Interface edits in an antibody Fv against a Pseudomonas monooxygenase

An aspartate in a loop of the Pseudomonas antibiotic biosynthesis monooxygenase marked the site examined here, and both chains of the starting antibody Fv converged on it. All structures and binding changes were predicted computationally, and none was observed in an experiment.

Target sequence: MNTYALEKVVLIHTRECFSWTCARLMQESVAQLENAIGCMRCQLETVEPRVGHWAIHCAWNSIDAMRASLEHVFQPAFDALIAQDALLSIQVCEANSAGAAHGVR

Starting Fv: VH: EVQLVESGGGLVQPGGSLRLSCAASGFTSDLDLMNWVRQAPGKGLEWVGQIIEALFRTTTHYAESVKGRFTISRDDSKNSLYLQMNSLKTEDTAVYYCARRAFDPERTFYWGQGTTVTVSS VL: DIVMTQTPLSLSVTPGQPASISCKSSQSVVSEFGGTFLNWVLQKPGQSPQRLIYEVSKRDSGVPDRFSGSGSGTDFTLKISRVEAEDVGVYYCMQTLKGLTFGQGTKLEIK

Computed backbone of the complex, before any changes:
Amino acid sequence: MNTYALEKVVLIHTRECFSWTCARLMQESVAQLENAIGCMRCQLETVEPRVGHWAIHCAWNSIDAMRASLEHVFQPAFDALIAQDALLSIQVCEANSAGAAHGVR
Amino acid sequence: EVQLVESGGGLVQPGGSLRLSCAASGFTSDLDLMNWVRQAPGKGLEWVGQIIEALFRTTTHYAESVKGRFTISRDDSKNSLYLQMNSLKTEDTAVYYCARRAFDPERTFYWGQGTTVTVSS
Amino acid sequence: DIVMTQTPLSLSVTPGQPASISCKSSQSVVSEFGGTFLNWVLQKPGQSPQRLIYEVSKRDSGVPDRFSGSGSGTDFTLKISRVEAEDVGVYYCMQTLKGLTFGQGTKLEIK
Repeated sequence: MNTYALEKVVLIHTRECFSWTCARLMQESVAQLENAIGCMRCQLETVEPRVGHWAIHCAWNSIDAMRASLEHVFQPAFDALIAQDALLSIQVCEANSAGAAHGVR
Repeated sequence: EVQLVESGGGLVQPGGSLRLSCAASGFTSDLDLMNWVRQAPGKGLEWVGQIIEALFRTTTHYAESVKGRFTISRDDSKNSLYLQMNSLKTEDTAVYYCARRAFDPERTFYWGQGTTVTVSS
Repeated sequence: DIVMTQTPLSLSVTPGQPASISCKSSQSVVSEFGGTFLNWVLQKPGQSPQRLIYEVSKRDSGVPDRFSGSGSGTDFTLKISRVEAEDVGVYYCMQTLKGLTFGQGTKLEIK
């Protein structure tokens, strides 16, 4: 029993935003995930909002919990961004321990 | 080069059905936005509808003039977009274009060459 | 739906002279996240539509600088500083904020 967490980084690239609507949407998504069944942690890596790069680091205790989060929390956030033509890309990546170590410096 | 090729147009009677296809190169599995746009003879461009792929959700939107009669779908294994047209009316006679809106900063549009649908007795 | 209204619907221009096309939207085409999603599209005779201008005033790659777009709010203008024979066709304004909506088109002819 050596692996019990699924760690992912959800990378989101949005258009530059002069309103804080995009930042609020990301923060609301994280808050929702923090209360989701099977989500062990969820943290927004704040990139300068005017640059439009967002990273949400999450860990889940099961693949079902992860899929539920992607479908019920992230998907509505992406739909809102698409509705405003604000979404440029999304990518769900494995947590990169080497990249994460460099990123905290 | 992005290429979109429509097919499946033809002559059909009012009340009939027809399925249009759009073969598209370079579908992305995570995020894509495709449209159907039509142009009646001697008339301007009219949006028919769109299909949006984002992770686990497929969302479709339709113009009021076609809602309930037309259905947009895709098949990723064939890199194809479809327009199922039912209960066709003479006012549906048009050249039908598929159009892809890229998710890039320019929101680039790629247009196909069109396929002609004629609804006539 | 957002309604796009173009004027004029037809324009006949002497080669080398300027041309101007107006477009009004029934609703704002400004995103909450920034940007104004007003575009200009040209359909040359016998061809598929092709975009010229996006975000009001930005030219697509390969579009000559004699084409310029301007406007704000709900009022937009496409200008051609010196019309050439290759500019013949139908010009549409198009919004892309919520679905796609086209103006009626402006047919440009050389006289």

Numbering is sequential along each chain, and residues without a chain label belong to the target. The aspartate, Asp85, formed salt bridges with heavy-chain Arg101 and heavy-chain Arg107. CDR-H2 lay against the helical surface around Gln75, while CDR-L1 gathered around Gln84. Each mutant was compared with its parent, the best design at that point.

1. The first edit was heavy-chain phenylalanine 56 to isoleucine. The phenylalanine had rested on Leu70 and Glu71, its backbone hydrogen-bonded to Gln75. Computed binding went up, and the mutant became the parent. Isoleucine kept the bond and touched Glu71 and Gln75, while heavy-chain Leu55 gained Phe74 and Gln75. The smaller side chain may have let the loop settle closer.

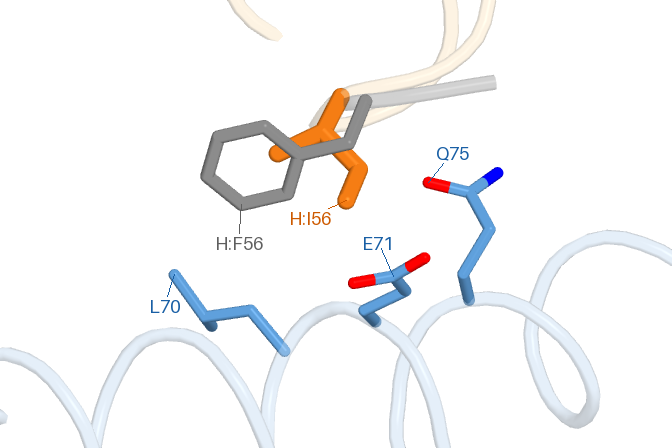
Heavy-chain phenylalanine 56 (gray) to isoleucine (orange), with target Leu70, Glu71 and Gln75 in blue. Dashes in these pictures mark polar contacts in a single prediction; the text goes by what most predictions agree on, which may be fewer bonds.

2. Heavy-chain alanine 54 to tryptophan altered another residue whose backbone bonded to Gln75. The mutant scored far below the parent. No reliable complex was modelled, so crowding by the large indole could only be inferred.

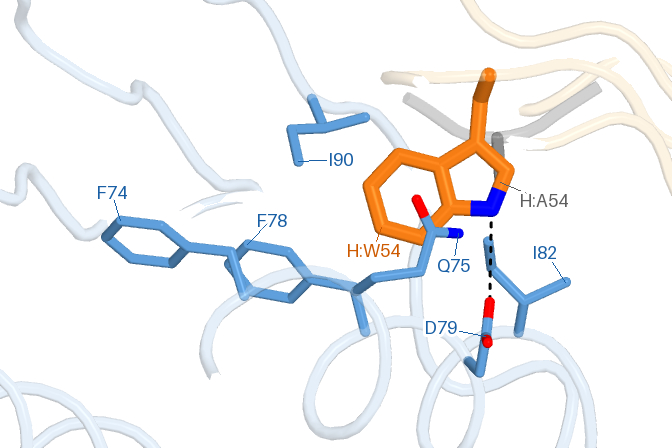
Heavy-chain alanine 54 to tryptophan, near target Gln75, Phe78 and Ile82.

3. Heavy-chain leucine 55 to glutamate was paired with light-chain phenylalanine 33 to aspartate. The leucine had contacted Leu70, Phe74, Gln75 and Phe78, and the phenylalanine Thr21, Cys22, Leu81, Gln84 and Ala86. Computed binding fell sharply, and the Fv could not be placed with certainty. Carboxylates were probably costly to bury in these largely nonpolar patches, although neither edit was tested alone.

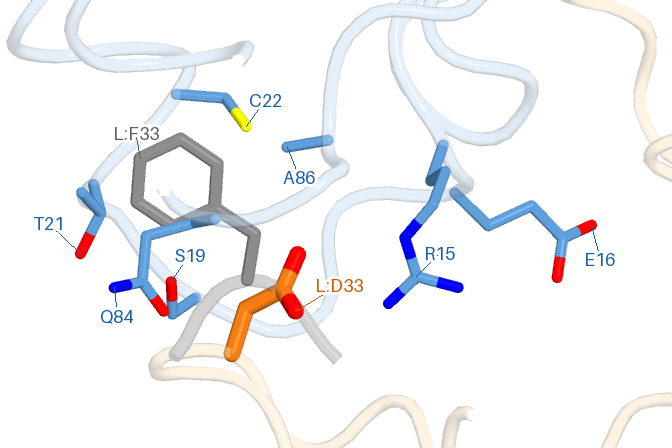
Light-chain phenylalanine 33 to aspartate, with target Thr21, Cys22, Gln84 and Ala86.

4. Heavy-chain alanine 54 to leucine and light-chain phenylalanine 33 to leucine changed, respectively, a backbone partner of Gln75 and the ring against Thr21 and Leu81. The pair was predicted to impair binding severely and yielded no dependable structure. Neither edit added charge, which suggested excess bulk at the first position, lost aromatic packing at the second, or both.

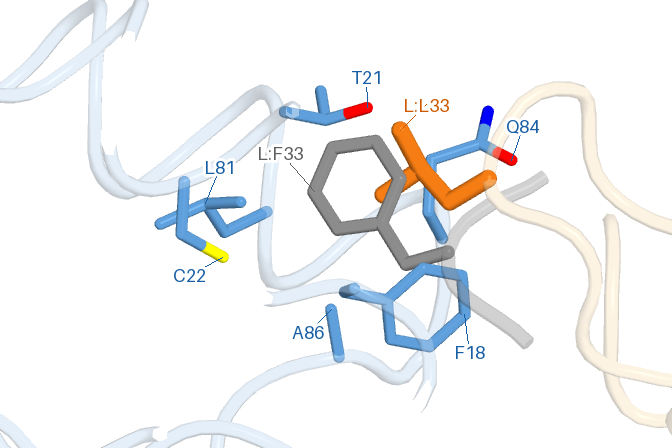
Light-chain phenylalanine 33 to leucine, among target Phe18, Thr21, Cys22 and Leu81.

5. Heavy-chain arginine 57 to asparagine accompanied light-chain glycine 35 to tryptophan. The arginine had paired with Asp79 and held Gln75 through packing and a backbone hydrogen bond; the glycine had grazed Arg15. Computed binding was essentially unchanged, and the parent was kept. Asparagine preserved both Gln75 contacts, while tryptophan lay against Arg15 and Cys17, possibly offsetting the lost salt bridge.

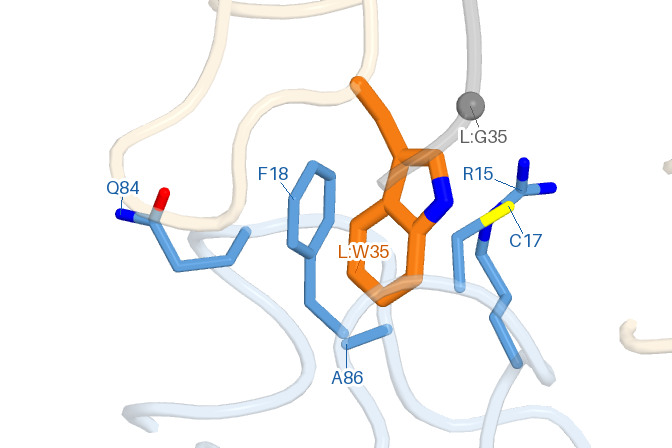
Light-chain glycine 35 to tryptophan, beside target Arg15 and Cys17.

6. Heavy-chain arginine 101 to histidine replaced a salt-bridge partner of Asp85. This mutant scored below the parent. Histidine made no persistent target contact, probably because it was too short and too seldom charged to engage the carboxylate.

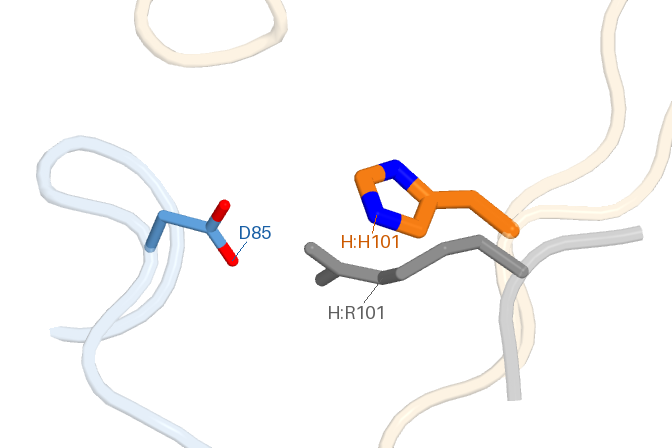
Heavy-chain arginine 101 to histidine, with target Asp85.

7. Heavy-chain phenylalanine 103 to isoleucine was combined with light-chain glycine 34 to asparagine. The ring had leaned on Leu88, and the glycine had brushed Arg15. Computed binding went down steeply. Without a trustworthy complex, lost packing in CDR-H3 could not be distinguished from a need for glycine's flexibility in CDR-L1.

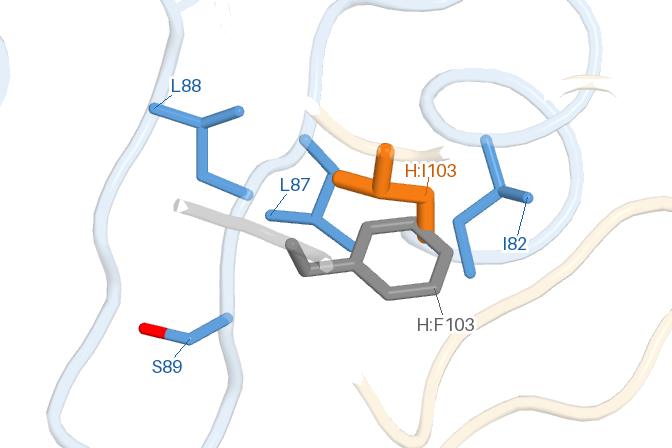
Heavy-chain phenylalanine 103 to isoleucine, near target Ile82, Leu87 and Leu88.

8. Heavy-chain alanine 54 to histidine came with light-chain glutamate 32 to aspartate. The alanine's backbone had bonded to Gln75, and the glutamate's to Gln84, against which it also packed. The mutant scored far below the parent, and its placement was uncertain. Enlarging the alanine was again a plausible cause, though shortening the glutamate may have contributed.

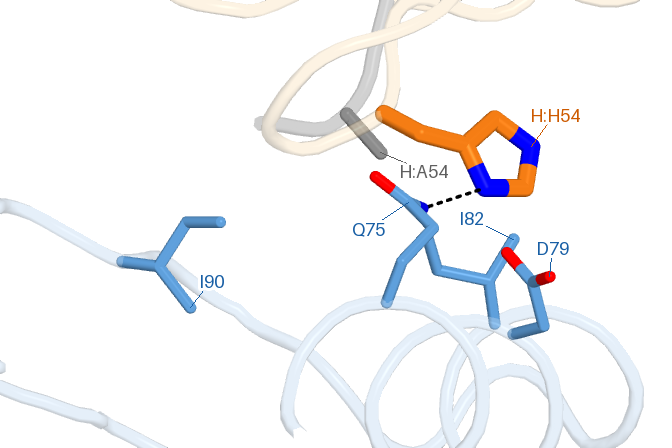
Heavy-chain alanine 54 to histidine, with target Gln75, Asp79 and Ile82.

9. Light-chain phenylalanine 37 to valine replaced a ring that touched Arg15 and Asp85. Predicted binding stayed about level, and the edit was not retained. Valine touched only Asp85, which gained a hydrogen bond from light-chain Thr96. The ring therefore appeared dispensable.

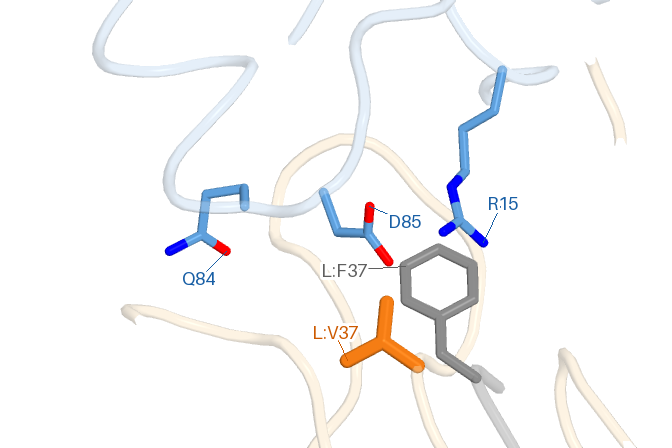
Light-chain phenylalanine 37 to valine, beside target Arg15, Gln84 and Asp85.

10. Heavy-chain alanine 54 to phenylalanine, at the backbone bond to Gln75, was joined by light-chain phenylalanine 37 to leucine, at the contact with Arg15 and Asp85. Together they were predicted to impair binding. The new ring kept the bond and reached Phe78, Ile82, Leu87 and Ile90, while the leucine touched Gln84. However, heavy-chain Leu55 lost Phe78, and CDR-H1 lost contacts with Leu87 and Ile90. A large residue could thus be accommodated, but seemingly by displacing its neighbours; the light-chain edit's share remained unresolved.

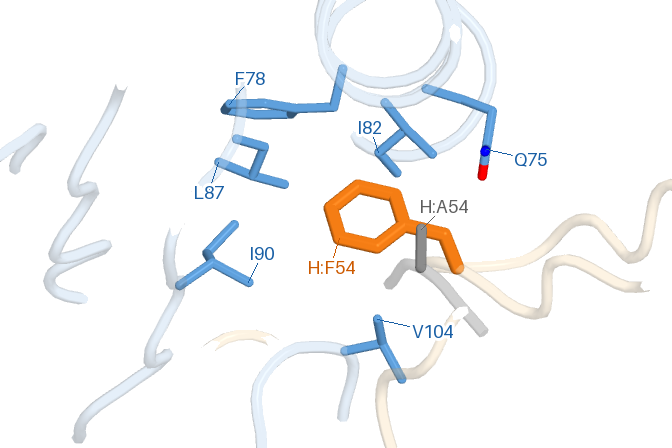
Heavy-chain alanine 54 to phenylalanine, among target Phe78, Ile82, Leu87 and Ile90.

11. Heavy-chain leucine 55 to tyrosine changed the residue lying on Leu70, Phe74, Gln75 and Phe78. The mutant scored above the parent and replaced it. Tyrosine kept Phe78 and extended to Ile90 and Val92, suggesting that its longer, flat side chain better spanned the hydrophobic surface between helix and strand.

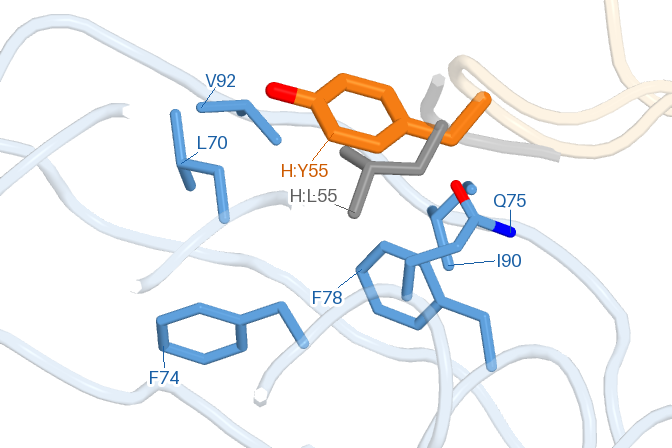
Heavy-chain leucine 55 to tyrosine, with target Leu70, Phe78, Ile90 and Val92.

12. Heavy-chain isoleucine 52 to arginine and heavy-chain arginine 101 to histidine altered the packing against Ile82 and a salt bridge to Asp85, respectively. Computed binding dropped greatly, and no convincing arrangement emerged. The histidine had already been unfavorable alone, and a charge beside nonpolar Ile82 probably added to the cost.

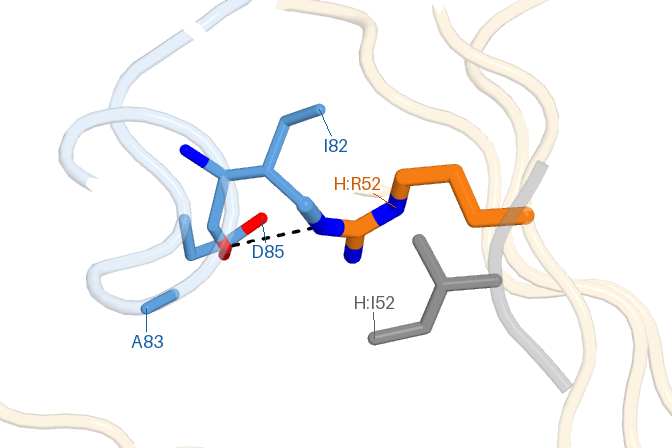
Heavy-chain isoleucine 52 to arginine, near target Ile82, Ala83 and Asp85.

13. Light-chain serine 31 to arginine was made alongside light-chain glycine 35 to serine. The original serine had hydrogen-bonded to Arg15 and Gln84, whereas the glycine had scarcely reached Arg15. The pair was predicted to improve binding and was carried forward. Arginine bonded to the backbone of Ala83 and lay along Gln84, while the new serine made no lasting contact. The backbones of heavy-chain Asp104 and heavy-chain Pro105 gained bonds to Arg15, so the benefit may have been partly indirect.

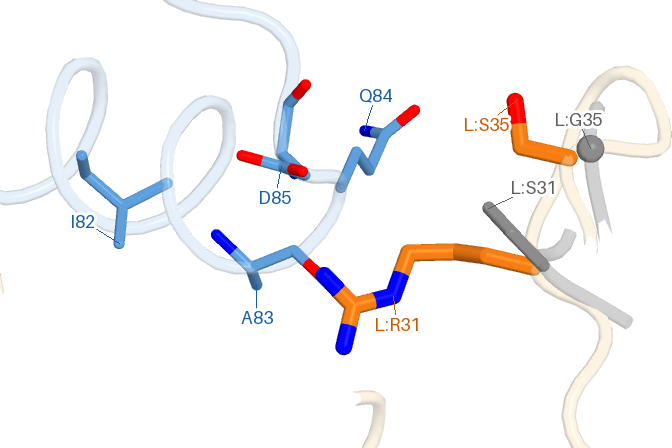
Light-chain serine 31 to arginine and glycine 35 to serine, with target Ala83 and Gln84.

14. Light-chain arginine 31 to threonine was coupled with light-chain phenylalanine 37 to leucine. The arginine had engaged Ala83 and Gln84, and the phenylalanine Asp85. Computed binding rose, making this mutant the parent. Threonine retained Gln84 and leucine retained Asp85. Light-chain Glu32 recovered its backbone bond to Gln84 and heavy-chain Ile52 its contact with Ile82, although the new bonds to Arg15 disappeared. Smaller side chains may have seated CDR-L1 better, but neither edit could be credited alone.

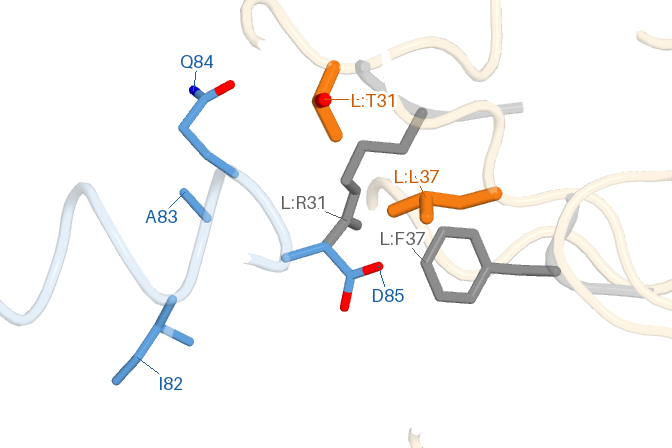
Light-chain arginine 31 to threonine and phenylalanine 37 to leucine, with target Ala83, Gln84 and Asp85.

15. Heavy-chain arginine 57 to tyrosine replaced the residue linked to Asp79 and Gln75. The mutant scored far below the parent. Tyrosine touched Glu71 and Gln75 but lost both the salt bridge and the backbone hydrogen bond. Because the tolerated asparagine mutant had kept that bond, disturbed loop geometry may have mattered more than charge alone.

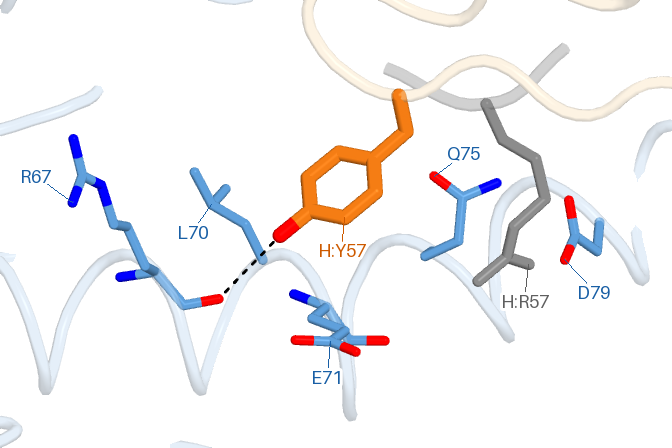
Heavy-chain arginine 57 to tyrosine, beside target Glu71, Gln75 and Asp79.

Mutant 14 was the best design overall, with a confidently modelled interface and predicted binding far above that of the start. It carried heavy-chain leucine 55 to tyrosine and phenylalanine 56 to isoleucine, together with light-chain serine 31 to threonine, glycine 35 to serine and phenylalanine 37 to leucine.

Final Fv: VH: EVQLVESGGGLVQPGGSLRLSCAASGFTSDLDLMNWVRQAPGKGLEWVGQIIEAYIRTTTHYAESVKGRFTISRDDSKNSLYLQMNSLKTEDTAVYYCARRAFDPERTFYWGQGTTVTVSS VL: DIVMTQTPLSLSVTPGQPASISCKSSQSVVTEFGSTLLNWVLQKPGQSPQRLIYEVSKRDSGVPDRFSGSGSGTDFTLKISRVEAEDVGVYYCMQTLKGLTFGQGTKLEIK

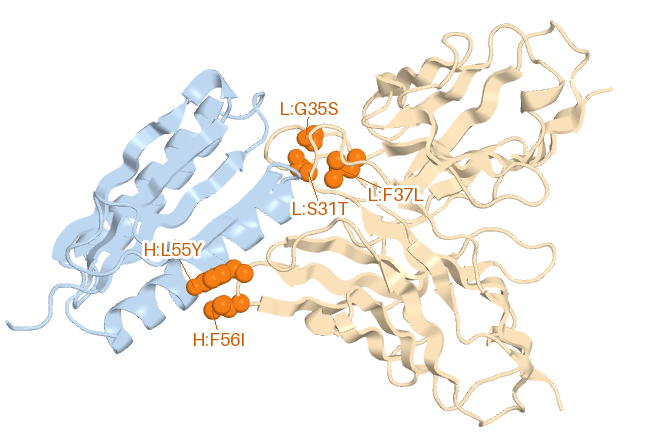
The final complex, with the target pale blue, the Fv pale orange and side chains differing from the start as orange spheres.

Overall, the predictions favored a CDR-H2 whose backbone bonded to Gln75, with small heavy-chain Ala54, aromatic heavy-chain Tyr55 over Phe78 and Val92, branched heavy-chain Ile56, and heavy-chain Arg57 facing Asp79. Asp85 was best served by a long cation at heavy-chain position 101. Around Gln84 and Asp85, compact side chains sufficed at light-chain positions 31 and 37. The best design also kept hydrophobic contacts through heavy-chain Ile52, heavy-chain Phe103 and light-chain Phe33, although these were only ever changed in double mutants. The predictions argued against bulk at heavy-chain position 54, tyrosine at heavy-chain position 57, histidine at heavy-chain position 101 and, less directly, new charges against the nonpolar patches.